Target, a PAS domain-containing protein from Priestia: MKDYMLEFFPYSYFKINSKGSILVNSKRAHALFNIPLDLLTIIHIDDQPRALELLTSFAHNEPLTTSLRLRMVNGSFIDFTCTINWEQSIGHLVCIEKTPLVS

Starting design, a 93-residue helical minibinder: DEEEEKEELKEEEIIIRTLIFALEKSLKALEKKDDEDEESSKEIKKKIKLIAKKEKRFEKLLKVLESILEGDEEGEEEWEKKMEKFKKVMKLI

Predicted structure:
């Protein structure tokens, strides 16, 4: 993968293996998160089952999208639309911040 | 070597297709929120403007990405031109 893809990717990108280990991340992901070895580390405890469904979806031919709360560098949780596209045992994960509703 | 370059181009294409899918899902979610707003107030109007701005941004990015994928990608040279365009647009967004 060319370094400029990771540097200029407009959102958080993670290349992960089937166990959820982060192999590569975009510069934007590094700016938003304390990048862990294991993706599940930054996922809200209540969203862990949904995150596991996303990680175990590697048999699918199409991308899977779900909402996950991710822990930011400042410790707060923000809701992201997370899309994963598996190529065999390698997952390409894109996370886009959701627009909060008026509460 | 040539085989490694082919695999890198395929991976970059998959990443771009994944971004396109992610943007489409996010755009559909924003369109749904627009339909749910019934009463106009200052807070709701601010939210509507934020959603519209984000929709425009997503649509512009989708257009660029689809343009990159439609082009011939037979060589690394052509792909690099597309990635330079991608890079310039991403700096502006």
């Amino acid at each position: 993968m060319k370094d400029y893809m990771l540097e200029f990717f407009p959102y958080s990108y993670f290349k992960i293996n089937s166990k959820g280990s982060i192999l590569v991340n975009s510069k934007r992901a590094h700016a938003l998160f304390n990048i862990p070895l294991d993706l599940l580390t930054i996922i809200h405890i209540d969203d862990q089952p949904r995150a596991l469904e996303l990680l175990t979806s590697f048999a699918h031919n199409e991308p899977l999208t779900t909402s996950l709360r991710l822990r930011m560098v400042n410790g707060s949780f923000i809701d992201f639309t997370c899309t994963i596209n598996w190529e065999q045992s390698i997952g390409h994960l894109v996370c886009i911040e959701k627009t909060p509703l008026v509460s | 070597d040539e085989e490694e370059e082919k695999e890198e181009l395929k991976e970059e294409e998959i990443i771009i297709r994944t971004l396109i899918f992610a943007l489409e899902k996010s755009l559909k979610a924003l369109e749904k929120k627009d339909d749910e707003d019934e009463e106009s107030s200052k807070e709701i109007k601010k939210k509507i403007k934020l959603i519209a701005k984000k929709e425009k941004r997503f649509e512009k990015l989708l257009k660029v990405l689809e343009s990159i994928l439609e082009g011939d990608e037979e060589g690394e040279e052509e792909w690099e031109k597309k990635m330079e365009k991608f890079k310039k647009v991403m700096k502006l967004i």

The site combined a sheet face of the target, including Thr83, Asn85, His92, Val94 and Ile96, with a largely hydrophobic N-terminal patch, including Tyr4, Met5, Phe8 and Phe9. Binder helix 1 spanned both, helix 2 reached the target's tail around Thr99, and helix 3 lay against the N-terminal patch. All structures and binding outcomes here were computed predictions, and none was measured.

The first variant changed Ile14 to Val, Ala22 to Asn and Phe86 to Ile in the binder, and was predicted to be neutral. Asn22 added hydrogen bonds to target Thr83 and the backbone of Thr81 and Val94, while Ile86 gave up contact with target Phe8 and Phe9. Gains and losses may have cancelled. The starting design remained the baseline, the running best on which each variant was built.

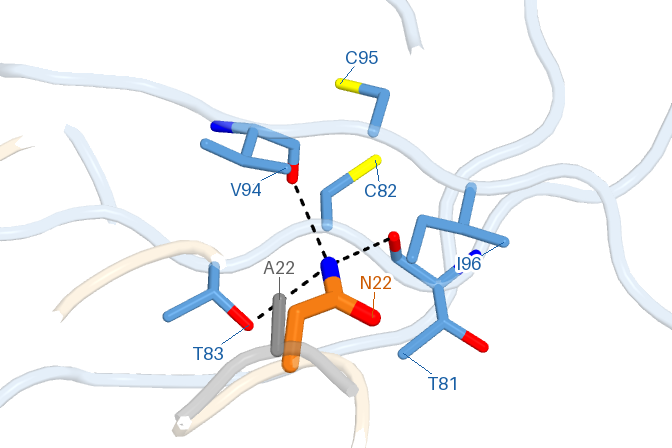
Ala22 to Asn, with the old side chain gray, the new one orange, and target residues including Thr81, Thr83 and Val94 blue. Here and below, any dashes link polar atoms that lie close in one sampled model; the description keeps to bonds found in a majority of the models.

For Thr18 to Asp, Phe21 to Tyr and Lys54 to Asn, the predicted effect was strongly negative. Thr18 had hydrogen-bonded to target Asn85, Phe21 had rested on target Pro63 and Thr83, and Lys54 had bonded to target Glu97 and Thr99. The variant could not be placed reliably on the target. Burying a charge beside target Val94 was one possible cost, but no edit could be singled out.

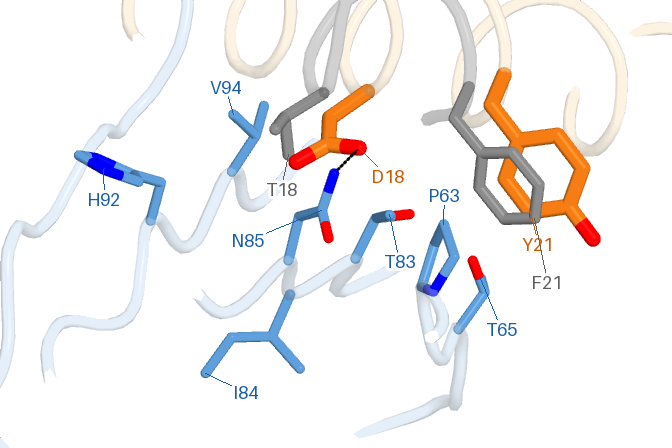
Thr18 to Asp and Phe21 to Tyr, with target Pro63, Thr83, Asn85 and Val94.

Leu50 to Val was predicted to bind about as well as the baseline. The shorter helix 2 side chain only grazed target Thr99, where leucine had made steady contact, suggesting that this contact mattered little.

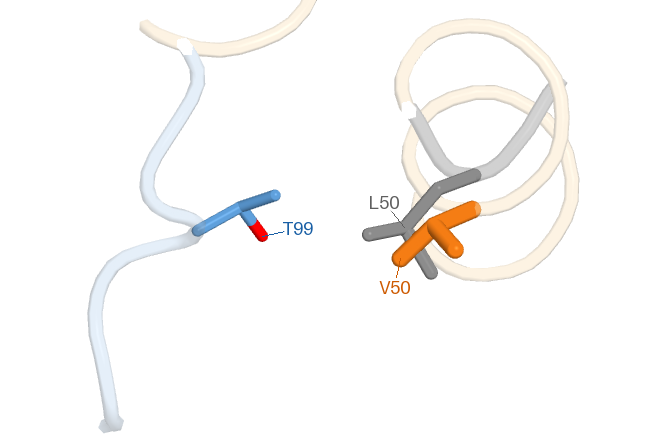
Leu50 to Val beside target Thr99.

Lys47 to Ala, Lys54 to Arg and Glu76 to Asp together left the prediction essentially unchanged. Arg54 kept the hydrogen bonds to target Glu97 and Thr99. Ala47 let go of target Pro100 and Leu101, and Asp76 lost the salt bridge to target Lys2, so those interactions appeared dispensable here.

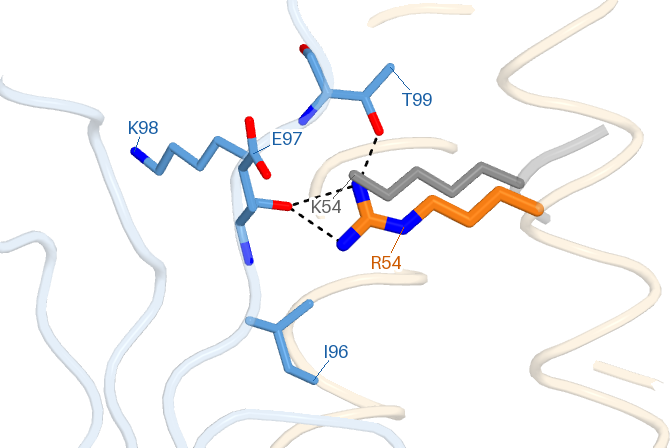
Lys54 to Arg, with target Glu97 and Thr99.

A variant with Ile15 to Pro, Glu43 to Lys and Glu76 to Asp was predicted to bind far worse. No dependable arrangement of the complex emerged. Ile15 had nestled among target Met1, Phe9, Tyr13 and His92, whereas Glu43 had no lasting contact and Asp76 had just been tolerated. Proline, which lacks the backbone hydrogen a helix needs, was the likeliest cause, though it was not tried alone.

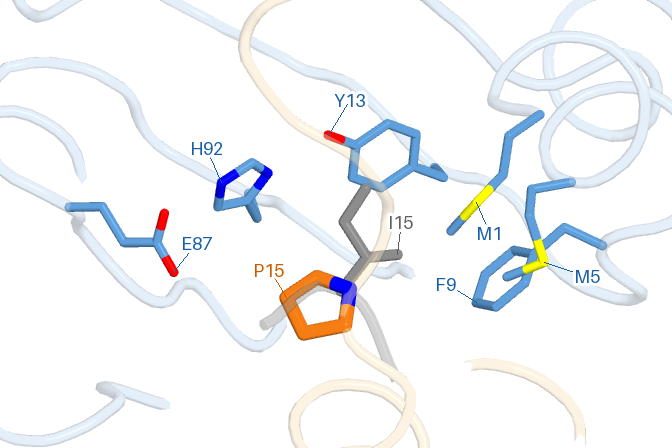
Ile15 to Pro among target Met1, Phe9, Tyr13 and His92.

Ile14 to Thr was predicted to be neutral. Threonine stayed against target Glu87 and His92 and added a hydrogen bond to Glu87, which may only have replaced bonds to water.

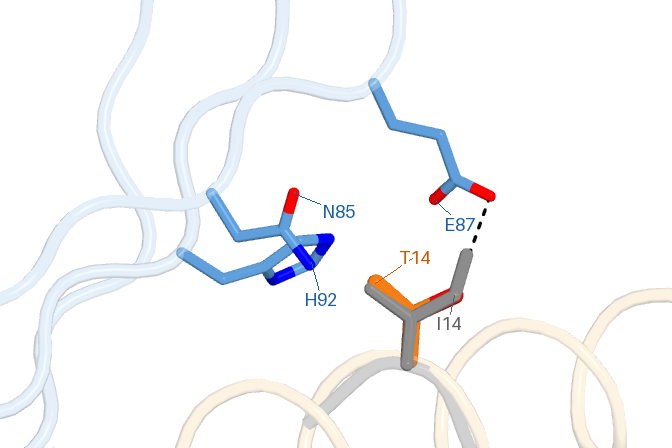
Ile14 to Thr, with target Asn85, Glu87 and His92.

Combining Glu11 to Gly, Lys87 to Ile and Lys91 to Pro had no clear predicted effect. Gly11 lost the salt bridge to target Lys15 and contact with His92. Both edited helix 3 positions still met target Phe8, and Ile87 also reached target Tyr4, perhaps compensating.

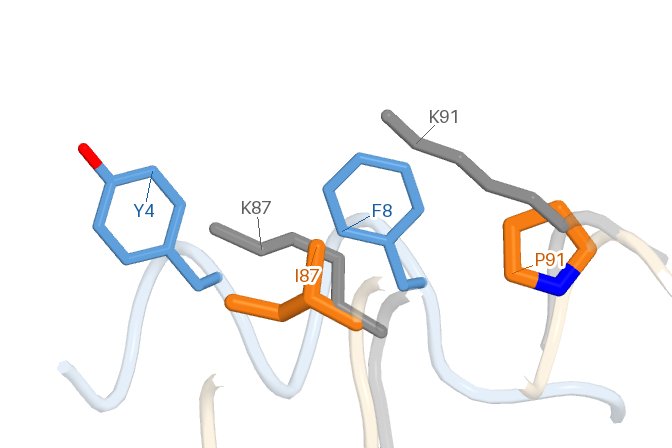
Lys87 to Ile and Lys91 to Pro, with target Tyr4 and Phe8.

The predicted effect of Glu80 to Asn was neutral. This helix 3 residue had only brushed target Lys2 and Tyr4, and asparagine merely brushed Tyr4. No edit so far had been kept.

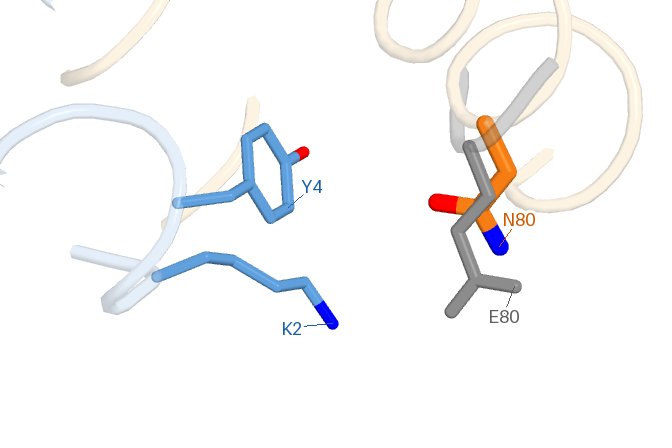
Glu80 to Asn near target Lys2 and Tyr4.

Glu12 to Phe was predicted to be strongly beneficial and became the baseline. On helix 1, glutamate had bonded to the backbone of target Lys2 and leaned on Met5. Phenylalanine instead lay against target Met5 and Phe9, nonpolar neighbours that probably suited a ring better than a charge. The binder also shifted: its Leu9 met target Met5, its Ile16 moved from target Met5 to Phe9, and its Leu19 exchanged target Pro10 for Val94.

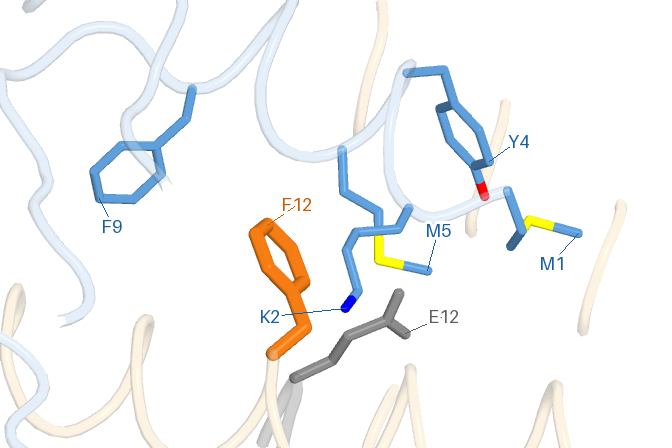
Glu12 to Phe, with target Lys2, Met5 and Phe9.

Ile16 to Lys, Phe21 to Met and Ala22 to Val were predicted to be strongly deleterious together. Lys16 lost target Phe9, and Met21 kept target Pro63 but not Thr83. Val22 touched more of the sheet than alanine had, yet binder Phe12 also parted from target Phe9. Loosening around that ring may have outweighed the added packing.

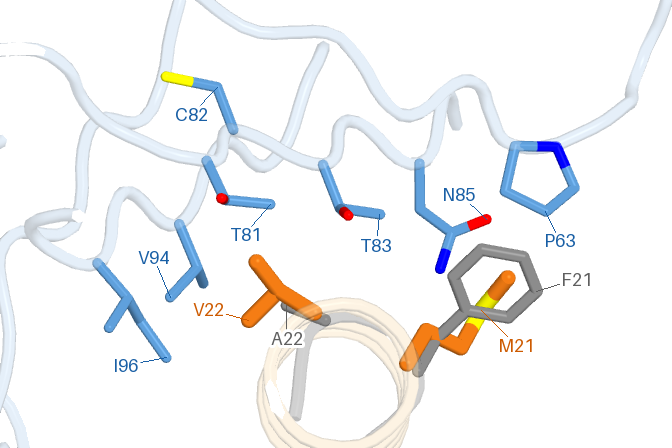
Ala22 to Val and Phe21 to Met, with target Pro63, Thr83, Val94 and Ile96.

With Ile14 to Met, Ile15 to Tyr and Lys47 to Gln, the design was predicted to bind far worse. Met14 lost target Glu87, and Gln47 lost target Thr99. Tyr15 retained target Phe9 and Tyr13 and added Leu6, but binder Leu19 and Ala22 came away from target Val94 and Ile96. The bulky tyrosine may have levered helix 1 from the sheet.

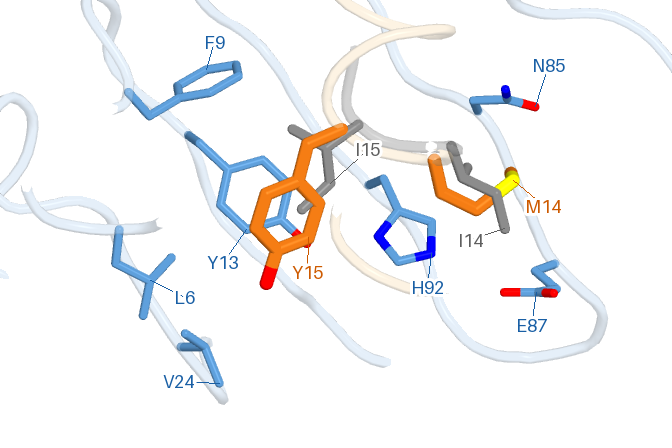
Ile15 to Tyr and Ile14 to Met, with target Leu6, Phe9, Tyr13 and His92.

The predicted effect of Leu19 to Met, Lys47 to Ile and Lys54 to Asn was strongly negative. Met19 kept leucine's partners and added target Ile96, and Ile47 moved from target Thr99 to Pro100. Asn54 hydrogen-bonded to target Tyr11, which lysine had only grazed in this baseline. The contacts did not explain the drop.

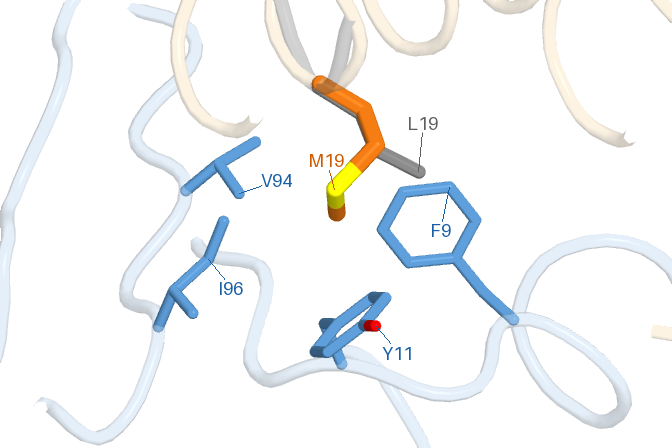
Leu19 to Met among target Phe9, Tyr11, Val94 and Ile96.

Lys33 to Glu made no appreciable difference to the prediction. Either side chain only skimmed target Leu101, consistent with charge mattering little at this edge. The baseline still carried Phe12 as its only edit.

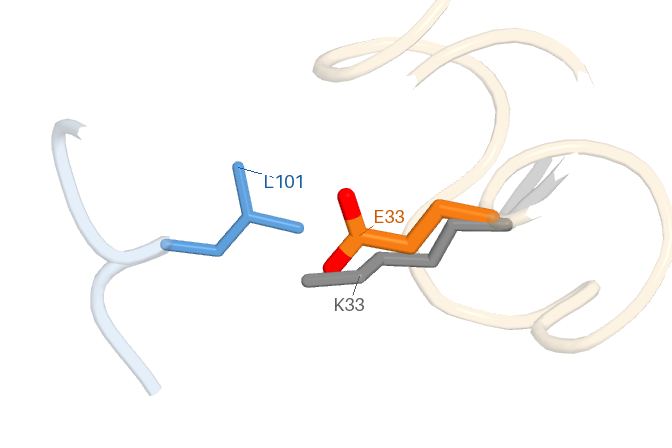
Lys33 to Glu near target Leu101.

Glu8 to Leu, Glu11 to Lys and Lys25 to Gln were predicted to be deleterious. Leu8 and Gln25 kept their respective contacts with target Lys2 and Thr65. The charge reversal at position 11 swapped a salt bridge with target Lys15 for one with Glu87 and lost target His92, possibly seating the helix less well.

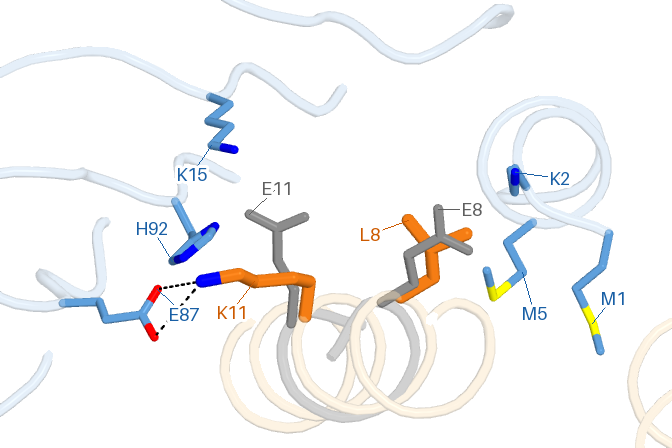
Glu11 to Lys and Glu8 to Leu, with target Lys2, Lys15, Glu87 and His92.

The variant carrying Leu9 to Ala, Leu23 to Ile and Lys47 to Met was predicted to bind worse. Ala9 touched target Met1 in place of Met5, Ile23 scarcely reached target Ile96, and binder Ala22 lost that same partner. Met47 added target Leu101 to its Thr99 contact, which apparently did not offset thinner packing along helix 1.

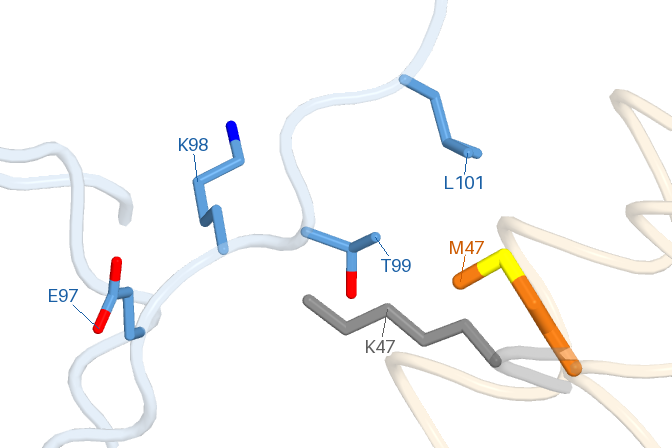
Lys47 to Met, with target Thr99 and Leu101.

For Leu19 to Ala, Phe21 to Arg and Gly71 to Ile, the predicted effect was positive, and all three entered the baseline. Ala19 kept target Phe9 and Val94, while contact with target Tyr11 passed to binder Leu23. Arg21 lay on target Pro63 and Thr83 as phenylalanine had, and Ile71, in a loop, had no stable target partner. A smaller residue at 19 may have let the helix settle, but its contribution was not isolated.

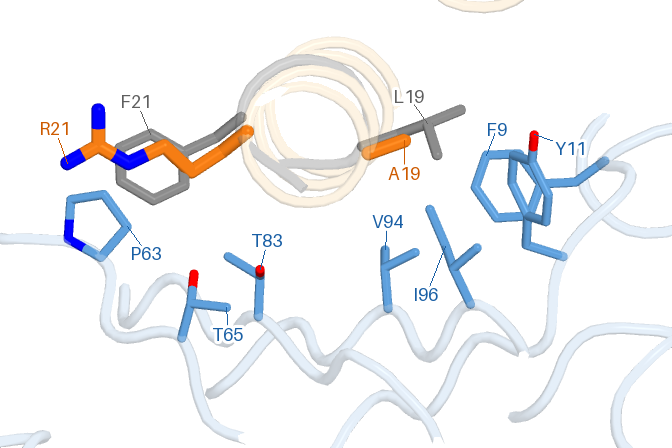
Leu19 to Ala and Phe21 to Arg, with target Phe9, Pro63, Thr83 and Val94.

Changing Glu11 to Arg, Phe12 to Leu and Phe58 to Trp was predicted to be strongly deleterious. Arg11, like lysine before it, left target Lys15 and His92 for Glu87. Leu12 held target Met5 but lost Phe9. On helix 2, Trp58 kept target Phe9, Pro10 and Tyr11 and added Met5, which binder Leu9 lost. Either the helix 1 losses or crowding by tryptophan could have contributed, and the edits were dropped.

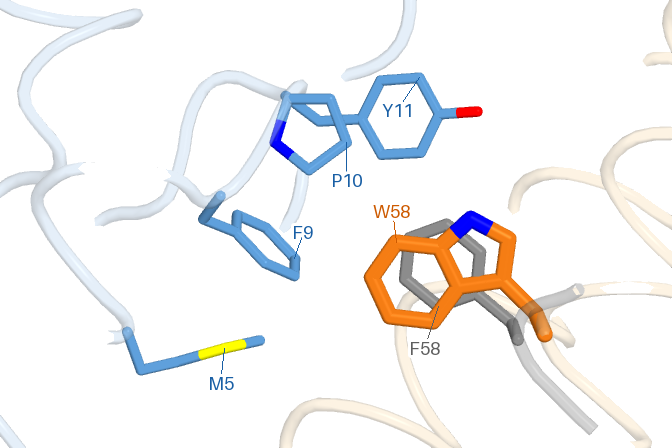
Phe58 to Trp, with target Met5, Phe9, Pro10 and Tyr11.

With Glu8 to Ala, Ser26 to Gln and Met90 to Leu, the design was predicted to bind better and became the baseline. Ala8 traded hydrogen bonds to the target backbone for packing against Met1, Lys2 and Met5. Where serine had hardly reached the sheet, the longer Gln26 hydrogen-bonded to target Thr81 and the backbone of Ile96 and Glu97. Leu90 kept target Phe8 and exchanged Met5 and Phe9 for Tyr4. The new bonds were a plausible source of the gain, though the edits were not separated.

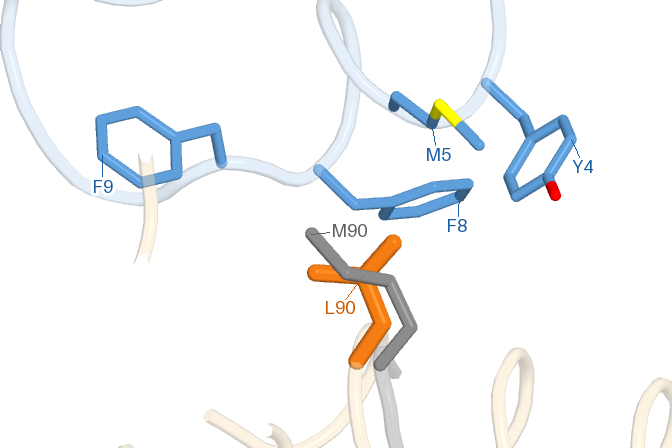
Met90 to Leu, with target Tyr4, Met5, Phe8 and Phe9.

That variant was the best overall and was predicted to bind far better than the start. It carried Ala8, Phe12, Ala19, Arg21, Gln26, Ile71 and Leu90.

Final design: DEEEEKEALKEFEIIIRTAIRALEKQLKALEKKDDEDEESSKEIKKKIKLIAKKEKRFEKLLKVLESILEIDEEGEEEWEKKMEKFKKVLKLI

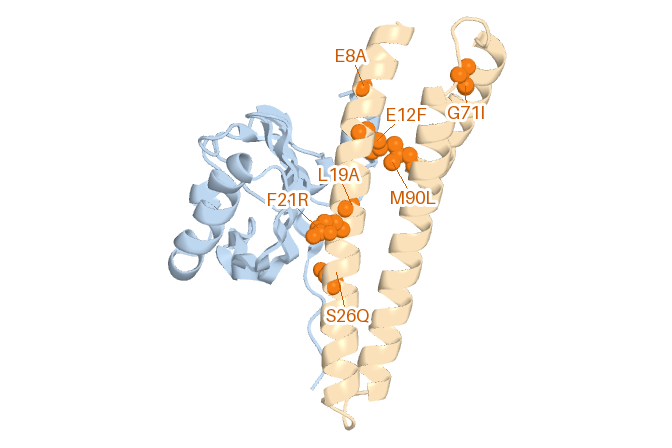
The final complex, with the target pale blue, the binder pale orange and side chains that differ from the start as orange spheres.

The predictions favored a binder that covered target Met5 and Phe9 with hydrophobic side chains while holding helix 1 against the sheet. The clearest evidence was for an aromatic ring at binder position 12, the only edit predicted to help on its own. Binder Ile15, Ala19 and Phe58 also surrounded target Phe9, and binder Leu90 covered target Tyr4 and Phe8. Along the sheet, the favored design used an acid at 11 for target Lys15, threonine at 18 for target Asn85, and a long polar side chain at 26 for target Thr81 and nearby backbone. It also had small residues at 8, 19 and 22, a side chain at 21 long enough to span target Pro63 and Thr83, and leucine at 23 against target Ile96. These preferences rested on grouped edits and were less certain.

With the same caution, the predictions argued against proline or tyrosine at binder position 15, aspartate at 18, positive charge at 11 or 16, and a smaller side chain at 12. Edits at the fringe, at positions 33, 50 and 80, changed little, and added contacts alone did not reliably improve predicted binding.